Client: What is the target?

Consultant: An enoyl-(acyl carrier protein) reductase from Halorubrum, possibly just one domain of it.

Client: Here are the sequences.

Target: MIERGGGAIVNTSSVAGVSANGSAHYAASKHGVIGLTRRATVDYADDGIRFNAVCPGVIDTPMVQQAGEDNTEEMDRITAGIPAGRLGDPREIADTVVWLCSENASYVMGQPIIVDGGLLAQ

Starting minibinder: MKLIEILKIKYINAEGDEVEIKPFLIEEKEDYKALRLDIKFEDDEEPNELNVILYKNGIASIIPIEKDPEKLAKMVAVFFENMEYLFLTIL

Predicted starting complex, target first:
Amino acid sequence: MIERGGGAIVNTSSVAGVSANGSAHYAASKHGVIGLTRRATVDYADDGIRFNAVCPGVIDTPMVQQAGEDNTEEMDRITAGIPAGRLGDPREIADTVVWLCSENASYVMGQPIIVDGGLLAQ
Amino acid sequence: MKLIEILKIKYINAEGDEVEIKPFLIEEKEDYKALRLDIKFEDDEEPNELNVILYKNGIASIIPIEKDPEKLAKMVAVFFENMEYLFLTIL
């Protein structure tokens, strides 16, 4: 993969990668993504490859939609805890990934980029 | 490179477009599988390629090939819509 000259790579973390949210195993795994991203940034900078991690909050996916149908009170509590007042759209995460991979983010390297509707700003 | 036939995904996304995903195994190691996702939208004549690595602990790496930002955004959104399913079925 590196031999093919990739210009930008985005690893999937979570708000759990930069906070105490989530189960212990999940949070540890997602924190590890940040470390791997930083290590790769240093190791491959001379090759012109940028690495970053995206850290989504709660995103409106089919699996989350199913969980919401099973427990509407819990979904309401989760949504009320998000300053934006709603779940994120997969497209909103994707737009950030595209930006991270573009030349408009050429000096953004090794960073956990949080896309969470303001959840962690609190 | 081999097609993972049992995982051909076909659905209508939130925007009303037909989407087809065919994952191909590029490389398999103890801790991860590297895939080429061929993603075809309703009016495409040929699929669009997105490379991803799926790690056993639920981490993914997104490695874009597509240069058109709008098309890349649609492909990456498709990945996030299906990421959990891909982990459950491929790993």

Where is the site?

Consultant: A binder strand pairs with the target strand carrying Val10 and Thr12, while a binder helix covers the target's Pro90 to Val98. All structures here, and the effects of every swap, are inferred by computation rather than measured.

Client: Does the A77F candidate hold the target as well as the starting design?

Consultant: No, it is predicted to hold less well. Ala77 touches the target's Arg91. Phenylalanine adds target Pro90, but binder Glu70 loses its salt bridge to Arg91, perhaps through crowding.

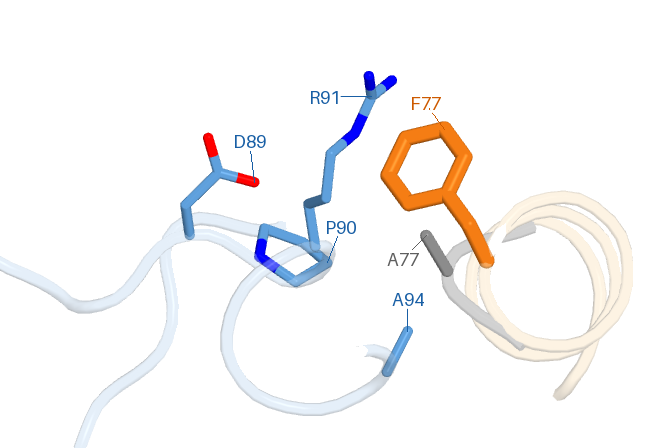
A77F near target Pro90 and Arg91, with the old side chain gray, the new one orange and target residues blue. Only one of the repeated predictions is pictured each time, with dashes for its possible hydrogen bonds; only those that persist from model to model count as bonds in the text.

Client: Could you explain how E15Q, N57S and I59T together affect recognition?

Consultant: Predicted recognition improves, making this the current lead. Ser57 gains a backbone hydrogen bond to target Ser29, Thr59 keeps isoleucine's contact with target Val33, and Gln15 loses a faint touch on target Arg91. The new bond may help, but no swap is isolated.

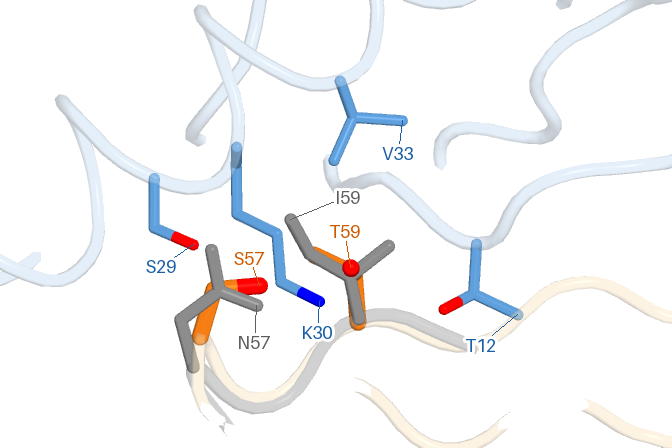
I59T and N57S near target Ser29, Lys30 and Val33.

Client: State whether A73W with L86W is favourable for binding.

Consultant: Unfavourable, as modelled. Alanine at 73 touches only target Arg91; tryptophan also reaches Ala94, Asp95 and Val98 and forms hydrogen bonds. However, binder Glu70's salt bridge disappears, possibly outweighing that. Position 86 makes no steady contact.

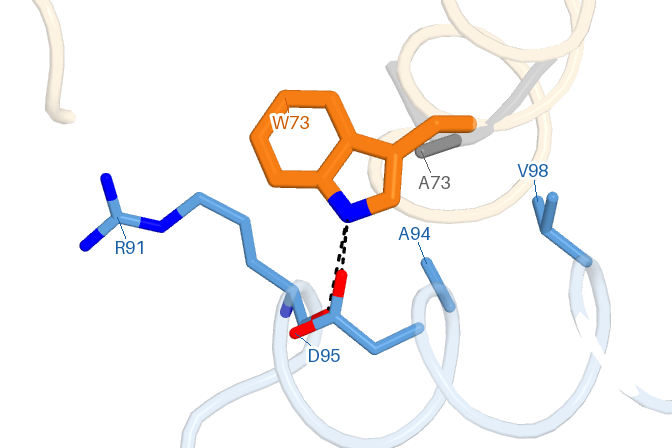
A73W near target Arg91, Ala94, Asp95 and Val98.

Client: Does the V76M candidate hold on as well as the current lead?

Consultant: No, the predicted hold weakens. Methionine meets target Ala94 and Val97 as valine does, but binder Ile62 loses Val97. The longer chain may disturb neighbouring packing.

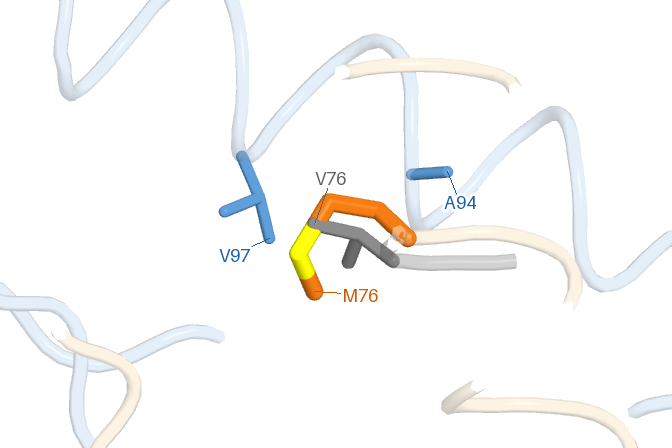
V76M near target Ala94 and Val97.

Client: What do I62V, P64F and A73S do to recognition?

Consultant: Predicted recognition suffers greatly. The original residues touch target Val97, Cys101 and Arg91 respectively. The candidate has no reliable docked arrangement, so its contacts cannot explain the drop.

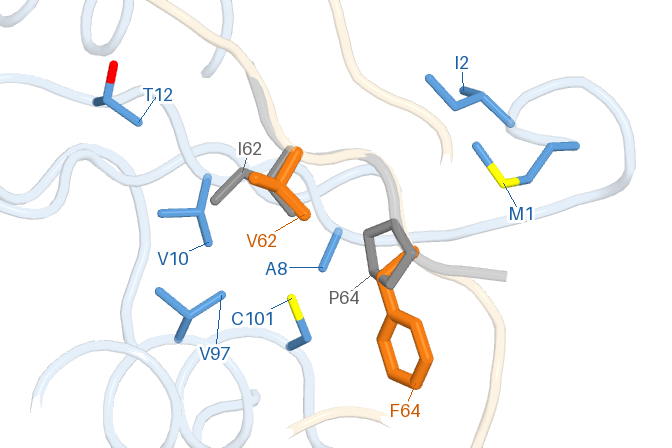
I62V and P64F near target Val10, Val97 and Cys101.

Client: Is L86W alone favourable or unfavourable?

Consultant: Neither; it looks neutral in the prediction. Both side chains lack steady target contact. That points to A73W as the cost in the earlier pair.

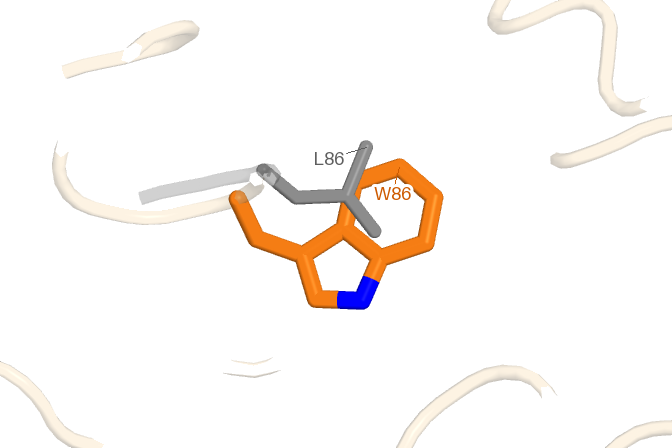
L86W, with no target residue close enough to draw.

Client: Does the hold survive A60H with F80W?

Consultant: No, it is predicted to be far weaker. His60 keeps the strand pairing with target Thr12. Phe80 sits against target Thr12, Ile93 and Val97, whereas tryptophan keeps Ile93 and shifts toward Pro56 and Ile59. Either larger side chain could be a poor fit.

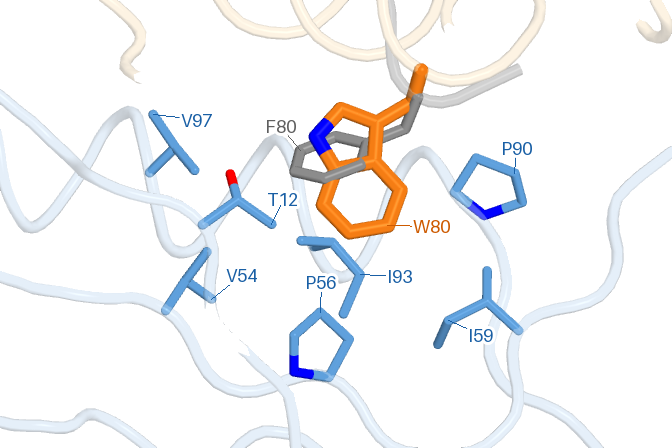
F80W near target Thr12, Pro56, Ile59, Ile93 and Val97.

Client: Help me understand how A60S affects recognition.

Consultant: Predicted recognition is essentially the same. Serine keeps alanine's backbone bonds to target Thr12 and adds a hydrogen bond, perhaps only repaying the cost of taking its hydroxyl out of water. The current lead stays.

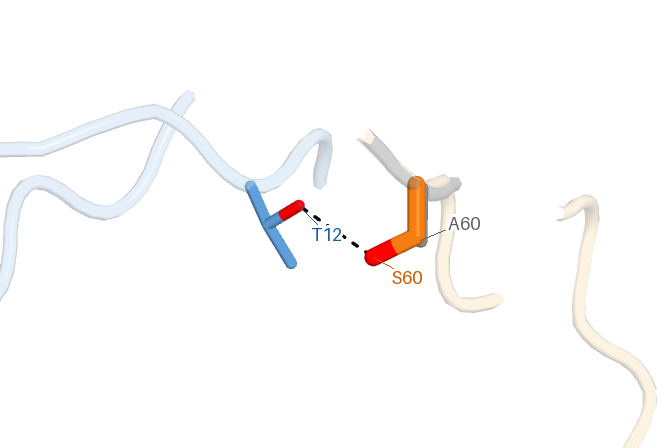
A60S beside target Thr12.

Client: State whether M75A is favourable.

Consultant: Favourable in the prediction, and it becomes the current lead. Neither residue steadily touches the target, so the effect seems indirect. Binder Ile62 gains target Val10, Met83 gains Thr12, and Phe80 trades Val97 for Val54, suggesting the helix settles differently.

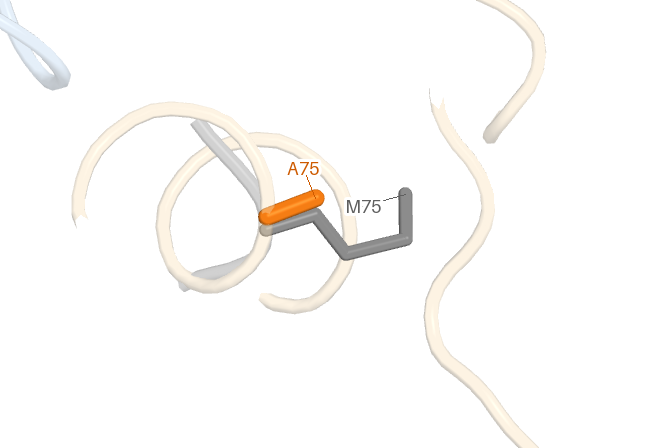
M75A, with no target residue within drawing range.

Client: Does the F79E candidate hold as well?

Consultant: No, its computed hold is weaker. Phenylalanine only grazes target Thr12; glutamate loses that, and binder Gly58's bond to target Lys30 goes too. A charge may unsettle packing that supports the binder's strand.

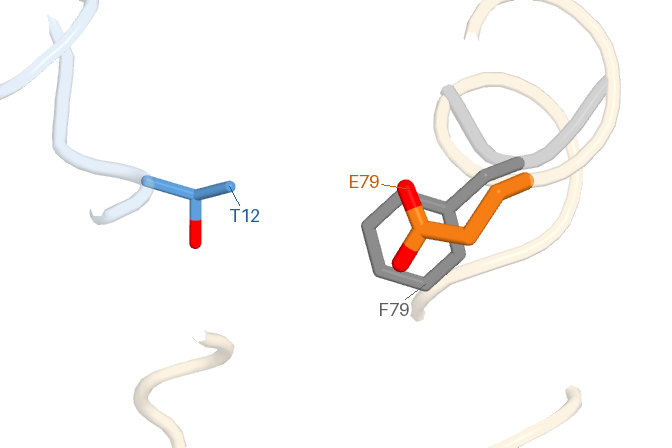
F79E near target Thr12.

Client: How do G58P and P64A affect recognition?

Consultant: It suffers in the prediction. Position 58 still bonds to target Lys30 and position 64 still meets target Cys101, though binder Ala60 packs less against target Thr12. The contacts explain little; moving prolines may alter the backbone's preferred shape.

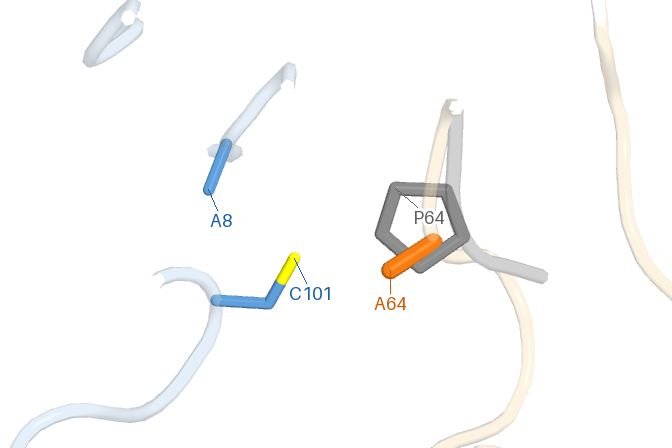
P64A near target Ala8 and Cys101.

Client: Is A73W with V76L favourable or unfavourable?

Consultant: Favourable, as computed, giving a new current lead. Trp73 again spans target Arg91, Ala94, Asp95 and Val98, hydrogen-bonding to Asp95, and binder Glu70's salt bridge again goes. Leu76 keeps valine's contacts with target Ala94 and Val97. Since Trp73 fared worse earlier, Leu76 or Ala75 may accommodate it, or leucine may supply the gain itself.

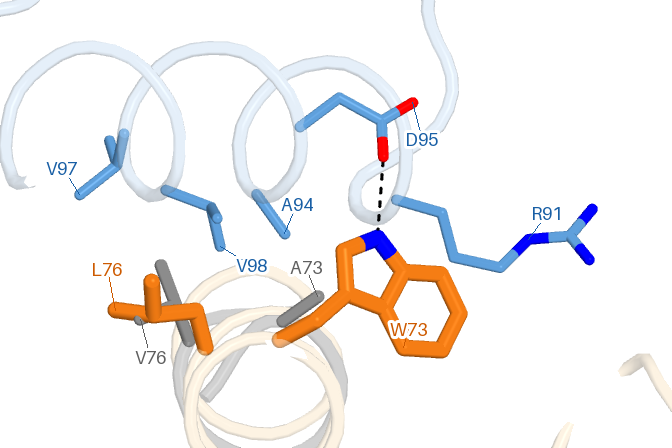
A73W and V76L near target Arg91, Ala94, Asp95, Val97 and Val98.

Client: With Q15Y, P64W and E81Y, does it hold as well?

Consultant: No, less well by prediction. Trp64 adds a backbone bond to target Ala8 and Tyr81 adds target Thr61, but Tyr15 scarcely reaches target Arg91, which Gln15 now contacts. Binder Ser57 and Thr59 lose target Ser29 and Lys30, so gains at one end of the strand may cost the other.

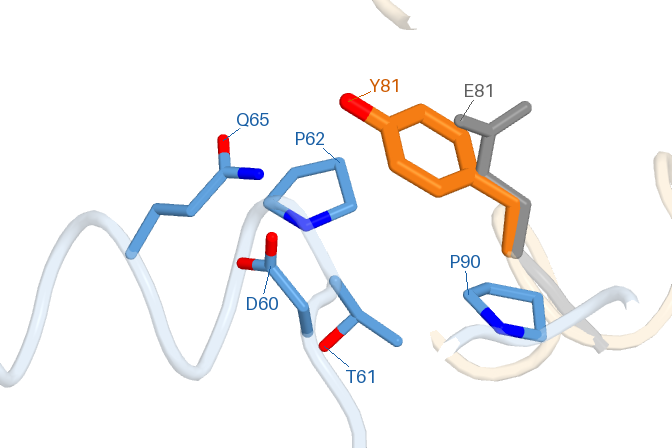
E81Y near target Thr61, Pro62 and Pro90.

Client: What happens to recognition with Q15N and L72Q?

Consultant: Predicted recognition suffers. The shorter Asn15 hardly reaches target Arg91, and polar Gln72 only brushes target Val98, which leucine covers. Either loss could matter.

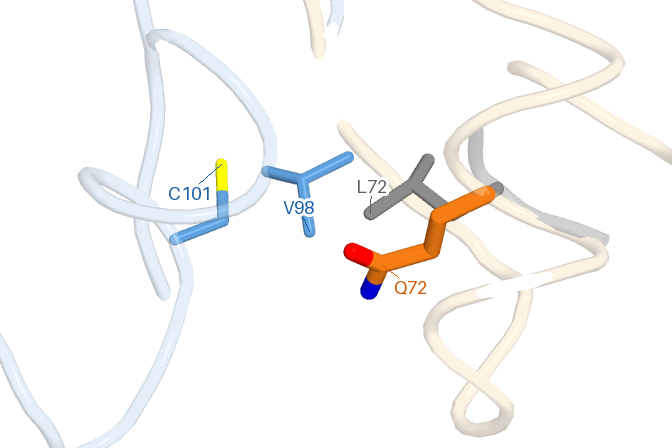
L72Q near target Val98 and Cys101.

Client: State whether A60L is favourable.

Consultant: Unfavourable, as modelled. Leucine keeps alanine's contacts with target Thr12, but binder residues 57 to 59 lose their links to target Ser29 and Lys30. Since serine is tolerated, bulk is the likely problem.

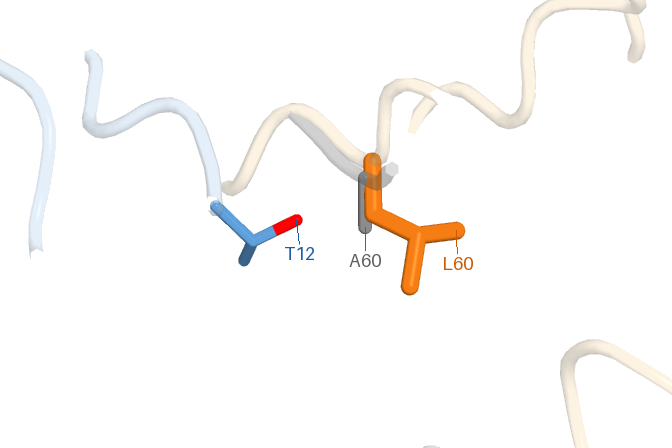
A60L beside target Thr12.

Client: Does the candidate with Q15V and E81P keep its hold?

Consultant: No, it is predicted to hold far less well. Val15 loses target Arg91, and Pro81 keeps target Pro90 but loses Pro62. Proline lacks the backbone hydrogen a helix needs, so it may distort this one.

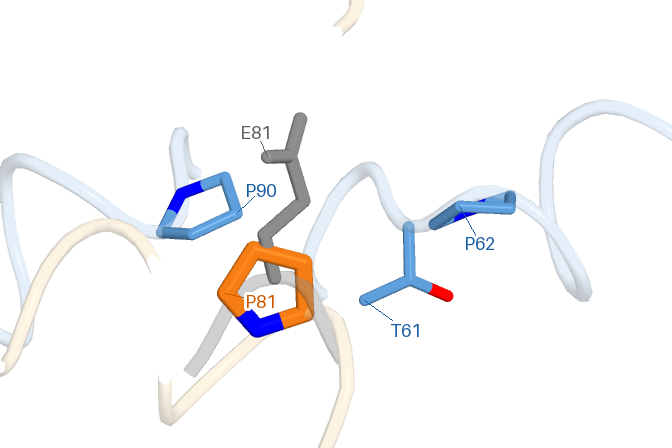
E81P near target Thr61, Pro62 and Pro90.

Client: Could you explain the effect of L76F on recognition?

Consultant: Predicted recognition suffers greatly. Phenylalanine extends beyond target Ala94 and Val97 to Val98 and Cys101, while binder Leu72 loses Val98. The ring probably crowds a space that suits leucine.

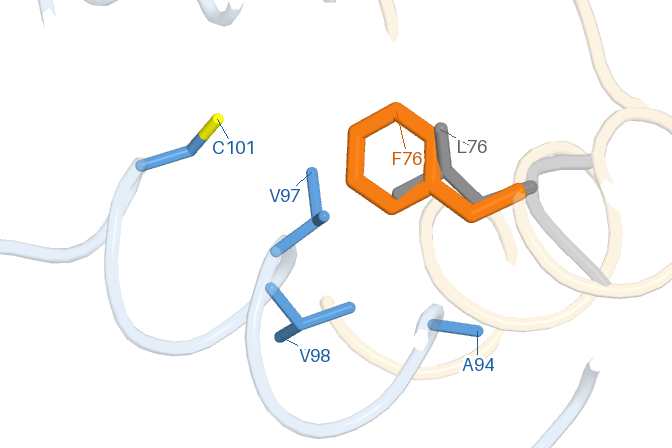
L76F near target Ala94, Val97, Val98 and Cys101.

Client: Is I62V with F80W favourable or unfavourable?

Consultant: Strongly unfavourable in the prediction. Val62 keeps its backbone bond but loses isoleucine's side-chain contacts with target Val10 and Thr12. Trp80 gains target Thr12 and Pro56 but leaves Val97. Both swaps appear in earlier large drops, though never alone.

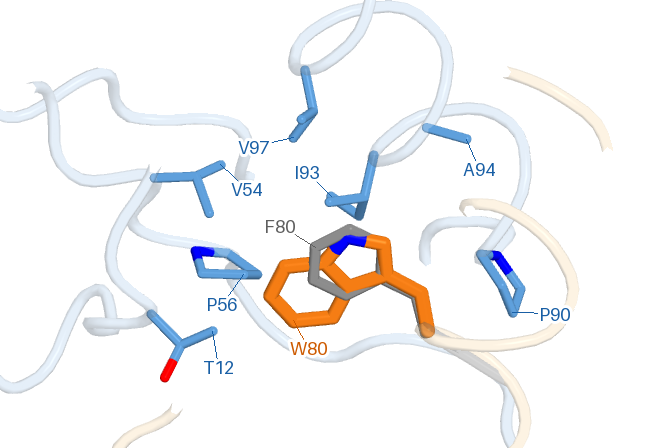
F80W near target Thr12, Val54, Pro56, Ile93 and Val97.

Client: Which design is best overall?

Consultant: The one carrying E15Q, N57S, I59T, M75A, A73W and V76L. It is predicted to bind far better than the start, with a confidently modelled interface.

Final sequence: MKLIEILKIKYINAQGDEVEIKPFLIEEKEDYKALRLDIKFEDDEEPNELNVILYKSGTASIIPIEKDPEKLWKALAVFFENMEYLFLTIL

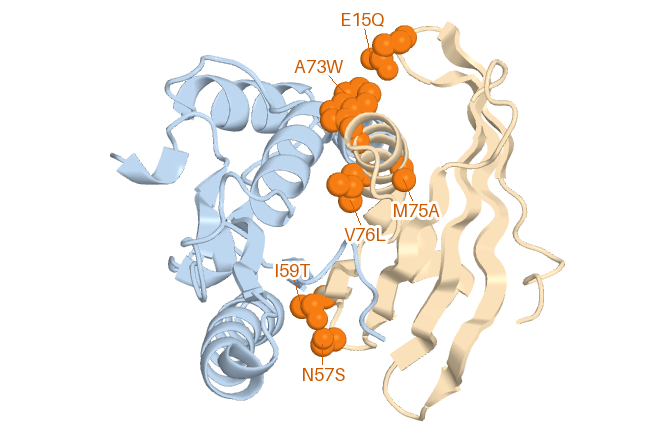
The final complex, with the target pale blue, the binder pale orange and changed side chains as orange spheres.

Client: What does this target want from a binder?

Consultant: The predictions favour a strand that pairs with target Val10 and Thr12, with a small residue at binder position 60, isoleucine at 62, and backbone bonds from 57 and 58 to target Ser29 and Lys30.

On the binder's helix, they favour nonpolar side chains of fitting size: Leu72 against target Val98, Leu76 against Ala94 and Val97, and Phe80 among Val54, Pro90, Ile93 and Val97. Trp73, bonded to target Asp95, is favoured only in the company of Ala75 and Leu76.

They disfavour bulk at 60 and 77, methionine or phenylalanine at 76, and glutamate at 79. Valine at 62, tryptophan at 80 and proline at 81 are suspect, though seen only in combinations. Extra contacts often come at a neighbour's expense, so judge each swap across the whole interface.